The target was a HEPN domain-containing protein from the TACK group, possibly just one domain of it: MRSLSKTEELAIYSFIAYLASSARGLLIEPQIYGPFRCLDAISRFIDLLGKLGISSMYLNELKEDIDKGKYLLLYDEDKFKEFIINLNVRLAKKIKEYLSL

The starting binder was an antibody Fv: VH: DVQLQESGPSLVKPSQTLSLTCSVTGDSSGFYAWSWIRKFPGNRLEYMGYVFFWGYPGYNPSLKSRISITRDTSKNQYYLDLNSVTTEDTATYYCANFANGYWGQGTLVTVSA VL: DIVLTQSPATLSVTPGNSVSLSCRASQSIDNYLHWYQQKSHESPRLLIKADNKRASGIPSRFSGSGSGTDFTLSINSVETEDFGMYFCQQYSDNSLTFGGGTKLEIK

In silico complex, binder last:
């Protein structure tokens, strides 16, 4: 088990603080902001993993797709909702692959 | 039932900051993001950036060093600041909510000495 | 960035006839395309979203088709109120680019 550097600890605490701040904000924000916040959190988590030396082609592609998909709310709320549904299907399939191994 | 109106100066000198306000009236519940677009002479449209009503902004990379988009939710107003303007920034400026297809009337801003 | 090329630049038509306006993307954008109309001295108006879905209040003579890189806006039986500029816009990525427009004018 390796020790975390000060830079790595800062990145972890910053991400936790982002989630905590998001939770506080969602007490009063419109419901649709919750899904956007969750997608943004996934993107930031993948960034955090990169700072910790954890990456993969799958994670990089997922982040790219999420960064595009979260902005669909600007232009097409129906596509934004479809993106979220499809994202959940995609992730469920990926997790199932690991469970069958 | 939602109206968007741009306001601000029609003439700005080079090197100054162009500041515009988008005032939103009517029932804007369910409208989550507001964008700024400009139309140059010759009808070319350029997306400038957006702000979500909760304050999260994004900008066209070509403008990233000069642009700021902010909001005041108590006034239901959305603001564009474009720094260090040149005559090439002369355009008609629009605010819009793209998801619901609402655009303001546009305001012509001329950048001239 | 994704470039949208609209053609023709100008299209002259007699009212009552039908027309097609082209928008071509430099790379696939699936169906992530909007069409806008802008009449003289008016703000842009959303016509078609997601390639082929008419926006609220848009007459059925307007339709969109295509996918990937080639998109068409069709206006069946053009009316005098339809003259003006037509723009396509992609939202497949964060560049959010517009086409150069097609001017629809009376022949």
């Amino acid at each position: 088990m390796r020790s975390l550097s000060k830079t790595e600890e800062l990145a972890i605490y910053s991400f936790i603080a982002y989630l905590a701040s998001s939770a506080r904000g969602l007490l009063i924000e419109p419901q649709i902001y919750g899904p956007f916040r969750c997608l943004d959190a996934i993107s930031r988590f993948i960034d955090l993993l990169g700072k910790l030396g954890i990456s993969s082609m799958y994670l990089n592609e997922l982040k790219e797709d999420i960064d595009k998909g979260k902005y669909l709310l600007l232009y097409d709320e129906d596509k934004f909702k479809e993106f979220i549904i499809n994202l959940n299907v995609r992730l469920a399939k990926k997790i199932k692959e690991y469970l069958s191994l | 039932d939602v109206q968007l109106q741009e306001s601000g100066p029609s003439l700005v000198k080079p090197s100054q900051t162009l500041s515009l306000t988008c005032s939103v009236t009517g029932d804007s519940s369910g409208f989550y993001a507001w964008s700024w677009i400009r139309k140059f002479p010759g009808n070319r449209l350029e997306y400038m950036g957006y702000v979500f009503f909760w304050g999260y902004p994004g900008y066209n990379p070509s403008l990233k060093s000069r642009i700021s988009i902010t909001r005041d939710t108590s006034k239901n107003q959305y603001y564009l600041d474009l720094n260090s303007v040149t005559t090439e920034d002369t355009a008609t400026y629009y605010c819009a909510n793209f998801a619901n297809g609402y655009w303001g009337q546009g305001t012509l801003v001329t950048v001239s000495a | 960035d994704i470039v949208l090329t609209q053609s023709p630049a100008t299209l002259s038509v007699t009212p009552g006839n039908s027309v097609s306006l082209s928008c071509r993307a430099s790379q696939s954008i699936d169906n992530y395309l909007h069409w806008y109309q802008q009449k003289s001295h008016e703000s842009p108006r959303l016509l078609i979203k997601a390639d082929n879905k008419r926006a609220s209040g848009i007459p059925s003579r307007f339709s969109g088709s295509g996918s990937g890189t080639d998109f068409t806006l069709s206006i069946n039986s053009v009316e005098t109120e339809d003259f003006g500029m037509y723009f396509c816009q992609q939202y497949s990525d964060n560049s959010l680019t517009f086409g150069g427009g097609t001017k629809l004018e009376i022949k």

The site was mostly helical and had two parts. One ran from Ile28 to Arg37, and the other from Lys68 to Lys79, where tyrosines and leucines led into several charged residues. Binder residues are marked HC for heavy chain or LC for light chain, numbered sequentially along each, and unmarked residues belong to the target. All structures and effects on binding were computed, and none was measured. Each mutant was built on, and compared with, the best design so far, which we will call the baseline.

We begin with HC Phe98Asp and LC Tyr32Lys/Asn94Tyr. HC Phe98 had rested against Tyr75, LC Tyr32 against Leu72 and Lys79, and LC Asn94 against Tyr71. Predicted binding fell, and the edits were dropped. The mutant could not be placed reliably, so its contacts were unknown. Trading two packing rings for charges, one a lysine beside Lys79, may have been costly, but no single edit could be blamed.

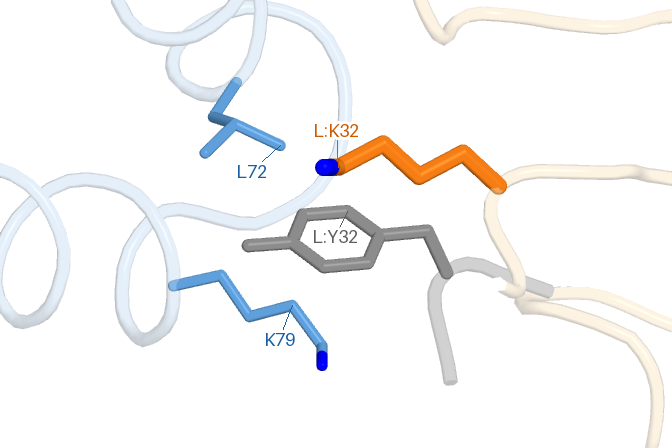
LC Tyr32Lys is shown near Leu72 and Lys79, with the old side chain gray, the new one orange and the target's residues blue. Dashes in these pictures mark polar contacts in a single prediction; the description keeps to bonds found in a majority of the models.

HC Phe98Met changed that CDR-H3 neighbor of Tyr75 on its own. Modelled binding was about level, and the baseline stayed. Methionine still lay against Tyr75, HC Tyr47 gained packing and a hydrogen bond there, and HC Phe52 reached Tyr71. A flexible nonpolar chain could apparently stand in for the ring.

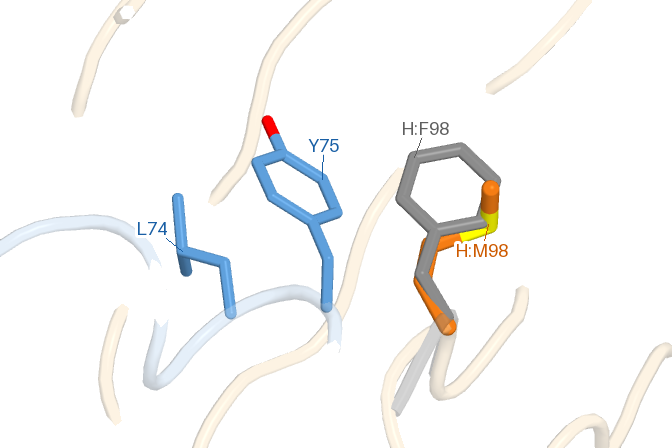
HC Phe98Met is shown with Leu74 and Tyr75.

Next came HC Ala99Phe with LC Leu96Thr. The alanine had formed a backbone-to-backbone hydrogen bond with Leu74, and the leucine had touched Tyr75. The pair was expected to leave the complex about as strong as before, and was not kept. Both interactions survived, and HC Phe99 added contacts with Leu73, Asp76 and Glu77. Perhaps a ring gained little beside two acidic residues, though the edits could also have offset each other.

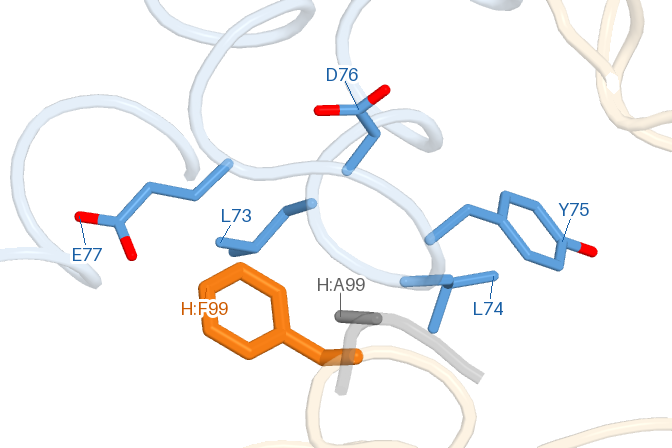
HC Ala99Phe is shown with the target stretch from Leu73 to Glu77.

Another mutant combined HC Ala33Ile/Phe98Trp/Ala99Ile with LC Asn31Lys. HC Ala33 had grazed Leu74, HC Phe98 and HC Ala99 had held Tyr75 and Leu74, and LC Asn31 had hydrogen-bonded to Lys79. Computed binding went down, and the baseline stood. No trustworthy pose emerged. Three larger side chains might have crowded Leu74 and Tyr75, and the new lysine might have repelled Lys79.

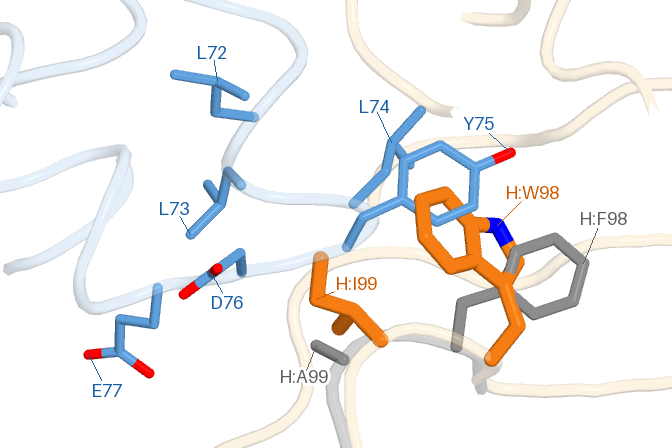
HC Ala99Ile and HC Phe98Trp are laid onto the earlier design's pose, beside Leu72 through Glu77.

HC Phe53Trp/Phe98Tyr exchanged the rings that had met Pro30 and Tyr75 for other aromatics. Predicted binding was roughly flat, and neither edit was retained. The pose was uncertain, so this was weak evidence that either ring fitted.

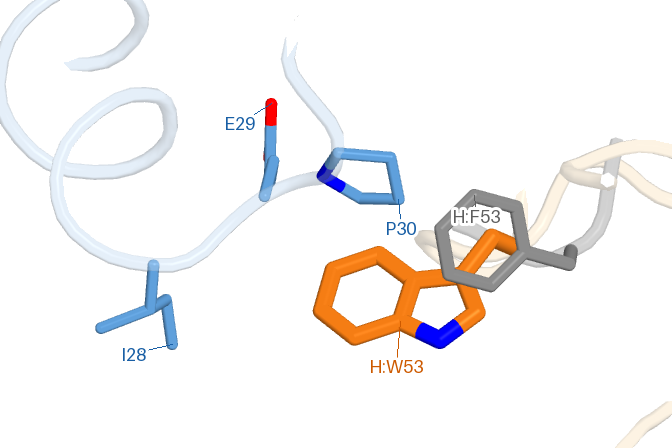
HC Phe53Trp is shown with Ile28, Glu29 and Pro30.

HC Phe31Ser/Tyr32His/Phe53Tyr/Trp54Met altered CDR-H1 and CDR-H2 together. HC Phe31 had made no consistent contact, HC Tyr32 had touched Ile32, and HC Phe53 had touched Pro30. HC Trp54 had lain against Tyr33 and Phe36, hydrogen-bonding to the former. The set was expected to strengthen the complex, and it became the baseline.

HC Ser31 only brushed Pro30, but HC His32 contacted Ile32, Tyr33 and Leu73 and hydrogen-bonded to the Leu73 backbone. HC Tyr53 spread over Glu29, Pro30 and Tyr33, and both it and HC His32 bonded to Tyr33 through their backbones. HC Met54 met Tyr33, Phe36 and Arg37, while HC Ala99 lost its bond to Leu74. A closer fit around Tyr33 probably helped, with the credit belonging to the group.

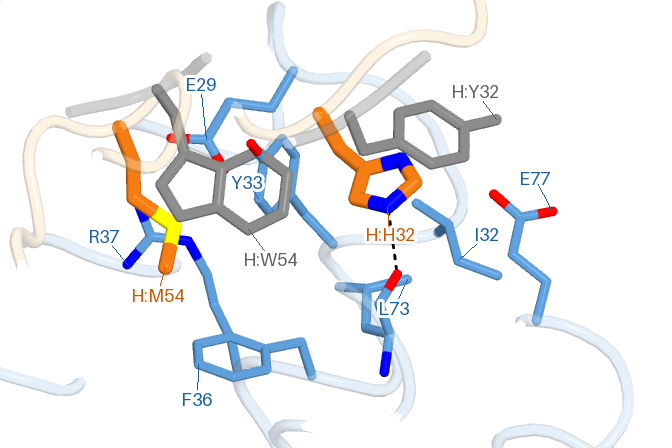
HC Tyr32His and HC Trp54Met are shown with target residues including Ile32, Tyr33, Phe36, Arg37 and Leu73.

LC Leu96Ser put a small polar side chain in CDR-L3 where leucine had touched Tyr75. In the model, binding moved neither up nor down to speak of, and the leucine stayed. Serine kept that contact. HC Ala99 regained its Leu74 bond and HC His32 bonded to Glu77, but the contacts of HC Tyr53 with Glu29 and LC Tyr91 with Lys79 disappeared. Gains and losses may have cancelled.

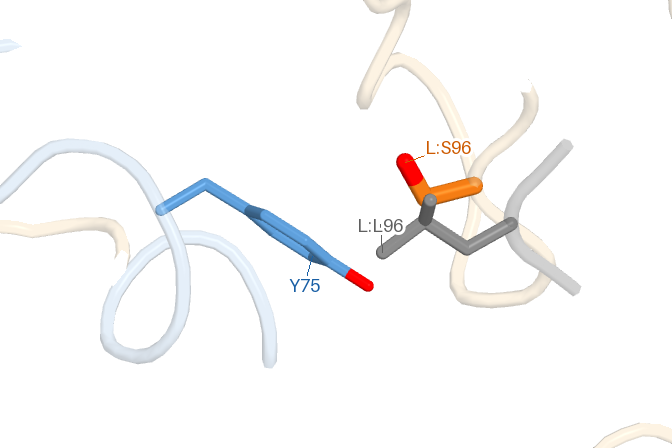
LC Leu96Ser is shown beside Tyr75.

HC Phe52Leu replaced a CDR-H2 ring that had sat against Tyr33, Phe36 and Leu74. Predicted binding was up, and this became the baseline. Leucine met the same three residues, and the backbone bond between HC Ala99 and Leu74 returned. A smaller hydrophobic side chain plausibly satisfied this nonpolar patch while letting the neighboring loop settle.

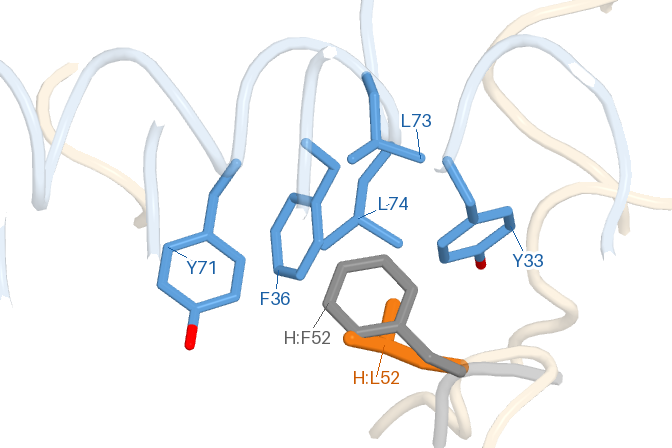
HC Phe52Leu is shown with Tyr33, Phe36, Tyr71, Leu73 and Leu74.

Two positions along, HC Met54Ile changed a residue then contacting Tyr33 and Phe36. The edit was expected to weaken the complex, and methionine was retained. Yet isoleucine kept both partners and added Glu29 and Arg37, while HC Tyr56 picked up Phe36. The contacts did not explain the decline, although branching close to the backbone might have suited this loop poorly.

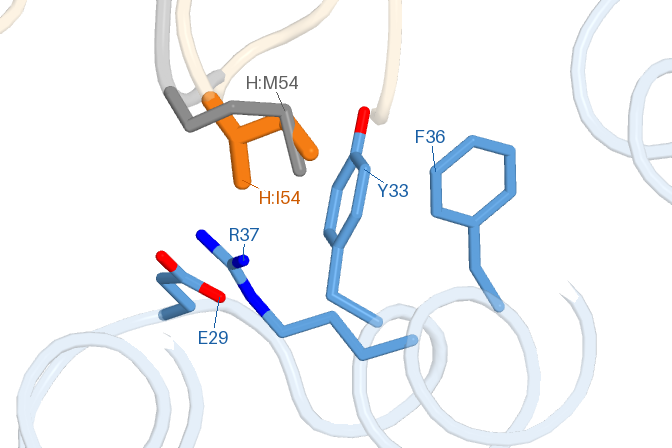
HC Met54Ile is shown with Glu29, Tyr33, Phe36 and Arg37.

LC Leu96Ser was then tried on the baseline carrying HC Leu52, where the old leucine still touched Tyr75. Modelled binding rose, and the serine was carried forward. It remained against Tyr75, HC Ala99 joined it there, and LC Ala50 reached Lys79, although LC Asp93 lost a salt bridge to Lys68. The smaller residue may have allowed closer seating. Since the same edit had been neutral earlier, any benefit seemed to depend on its surroundings.

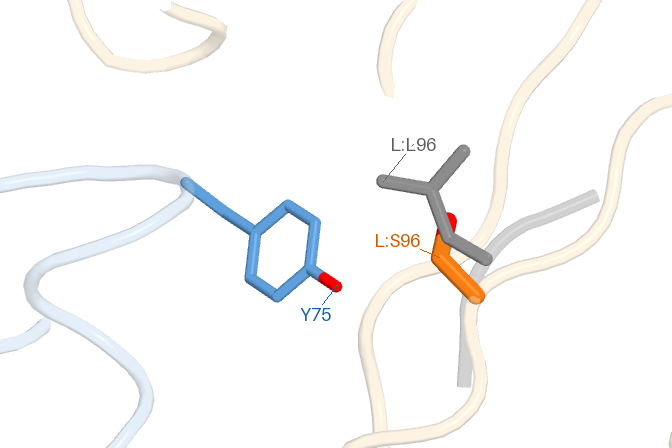
LC Leu96Ser is shown beside Tyr75.

HC Leu52Lys/Tyr53Met took up two adjacent residues. The leucine had contacted Tyr33, Phe36 and Leu74, and the tyrosine had covered Glu29, Pro30 and Tyr33, with a backbone bond to Tyr33. Predicted binding was sharply down, and both edits were discarded. There was no dependable pose to inspect. A charge in a patch that had accepted phenylalanine and leucine was a likely liability, but losing the neighboring ring could also have mattered.

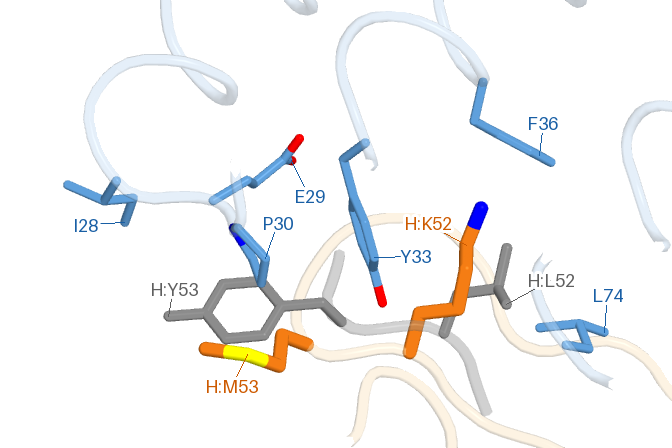
HC Tyr53Met and HC Leu52Lys are shown with Ile28, Glu29, Pro30, Tyr33, Phe36 and Leu74.

In HC Trp34Met/Tyr56Ser/Phe98Met, the tryptophan had lacked any lasting target contact, the tyrosine had skimmed Tyr18, Arg37 and Arg44, and the phenylalanine had pressed on Tyr75. The trio was expected to tighten the complex, and it became the baseline. Only HC Met98 of the three consistently touched the target, still at Tyr75, and HC Tyr47 again hydrogen-bonded there. HC Ser31 took over the packing and backbone bond to Tyr33 from HC His32, which also left Ile32. Shedding bulk may have let the loops readjust, but HC Phe98Met alone had been neutral on the starting design, so the cause remained unresolved.

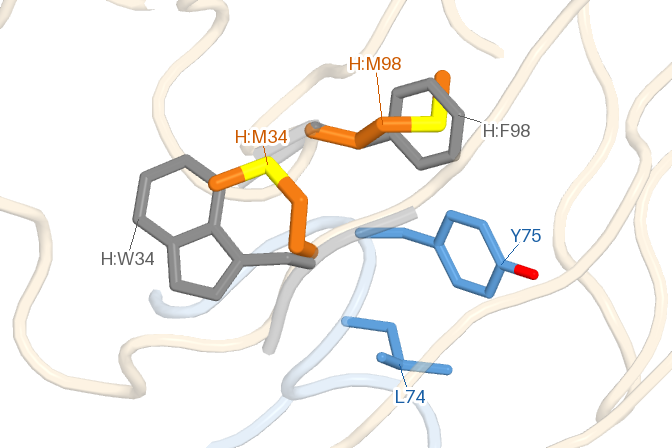
HC Phe98Met and HC Trp34Met are shown with Leu74 and Tyr75.

Back in CDR-L3, LC Asn94Val/Ser95Phe replaced an asparagine lying against Tyr71 and a serine just grazing Tyr75. Computed binding went up, and both edits entered the baseline. LC Val94 kept the Tyr71 contact, and LC Phe95 hardly met the target. The backbones of LC Val94 and LC Ser96 now hydrogen-bonded to Tyr75, while HC Tyr47 lost its bond there and HC Leu52 left Leu74. The pair may have shaped the loop to present its backbone to that tyrosine.

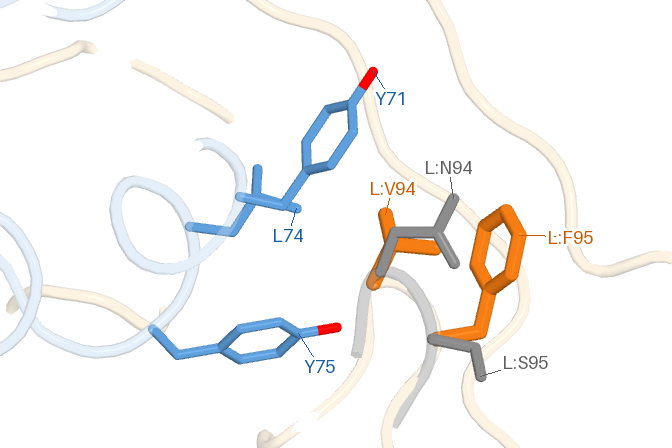
LC Asn94Val and LC Ser95Phe are shown with Tyr71, Leu74 and Tyr75.

In LC Tyr32Trp/His34Ile/Gln89Tyr, the tyrosine had spanned Leu72 and Lys79, the histidine had touched Asp76 and bonded to the Tyr75 backbone, and the glutamine had brushed Tyr75. Modelled binding was far down, and the baseline held. LC Trp32 kept only Leu72, LC Ile34 lost steady contact, and LC Tyr89 still barely reached Tyr75. The salt bridge from LC Lys49 to Asp78 also went. Isoleucine's side chain cannot hydrogen-bond, and together the edits probably undid the hold on this polar stretch.

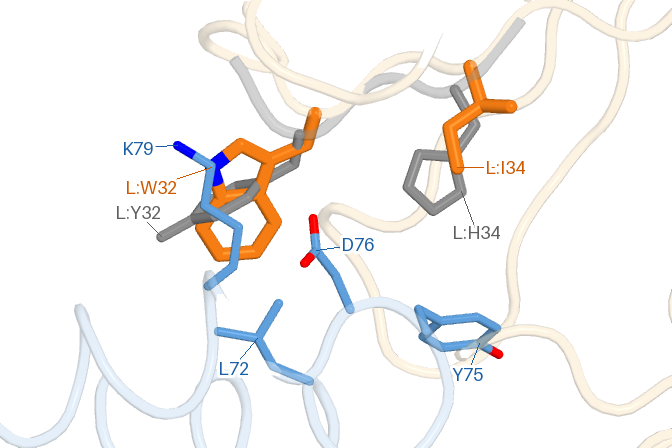
LC Tyr32Trp and LC His34Ile are shown with Leu72, Tyr75, Asp76 and Lys79.

HC Gly30Arg/Ser31Asp came with LC Ser96Arg. The glycine had lightly touched Pro30, Ile32 and Glu77. HC Ser31 had contacted Tyr33 and Leu73, with backbone bonds to Tyr33 and Glu77, and LC Ser96 had both touched and bonded to Tyr75. These edits were expected to weaken the complex greatly, and were not kept. HC Arg30 found no stable partner, HC Asp31 merely grazed Pro30, and LC Arg96 touched Tyr75 without the bond. HC His32 recovered contacts with Pro30, Ile32 and Tyr33. The larger, charged residues probably displaced backbones that had needed a close approach.

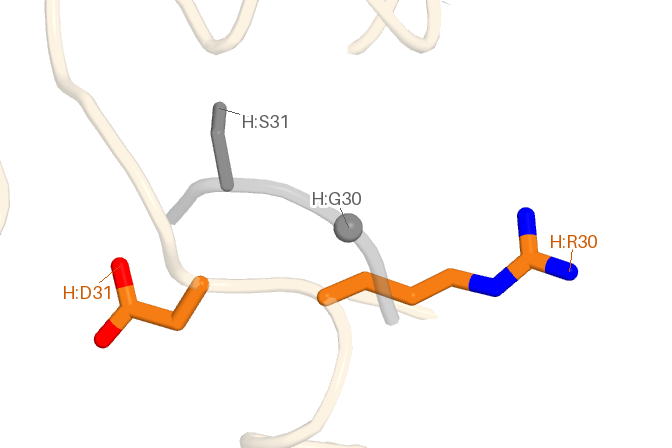
HC Ser31Asp and HC Gly30Arg are shown with the old binder laid onto the new pose, with no target residue near enough to draw.

The best design overall carried HC Phe31Ser/Tyr32His/Trp34Met/Phe52Leu/Phe53Tyr/Trp54Met/Tyr56Ser/Phe98Met and LC Asn94Val/Ser95Phe/Leu96Ser. It was predicted to bind far better than the start, with a confidently modelled interface.

Its sequence was: VH: DVQLQESGPSLVKPSQTLSLTCSVTGDSSGSHAMSWIRKFPGNRLEYMGYVLYMGSPGYNPSLKSRISITRDTSKNQYYLDLNSVTTEDTATYYCANMANGYWGQGTLVTVSA VL: DIVLTQSPATLSVTPGNSVSLSCRASQSIDNYLHWYQQKSHESPRLLIKADNKRASGIPSRFSGSGSGTDFTLSINSVETEDFGMYFCQQYSDVFSTFGGGTKLEIK

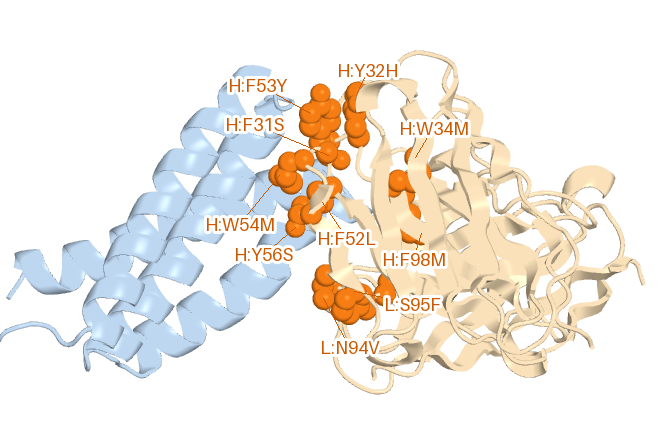
The whole final complex is shown with the target pale blue, the binder pale orange and the side chains that differ from the start as orange spheres.

So what did this target want? The predictions favored a close fit around two of its tyrosines. At Tyr33, that meant a small serine at HC 31 and an aromatic at HC 53, both bonding through their backbones, with leucine preferred to phenylalanine at HC 52 and methionine to isoleucine at HC 54. At Tyr75, it meant nonpolar packing from HC Met98, HC Ala99 and HC Tyr47, and backbone bonds from the compact LC Val94 and LC Ser96. HC Tyr50 covered Tyr71 and Leu74, and HC Ala99 bonded to the Leu74 backbone.

Along Tyr75 to Lys79, the predictions favored keeping the original partners: hydrogen bonds from LC Asn31, LC His34 and LC Tyr91, the LC Tyr32 ring against Leu72 and Lys79, and LC Lys49 opposite Asp78. They argued against removing those partners, and against new charges at HC 30, 31, 52 and 98 or LC 31, 32 and 96, though these warnings all came from combined edits. Extra bulk and extra contacts were no guarantee of better predicted binding, whereas several of the gains came with smaller side chains.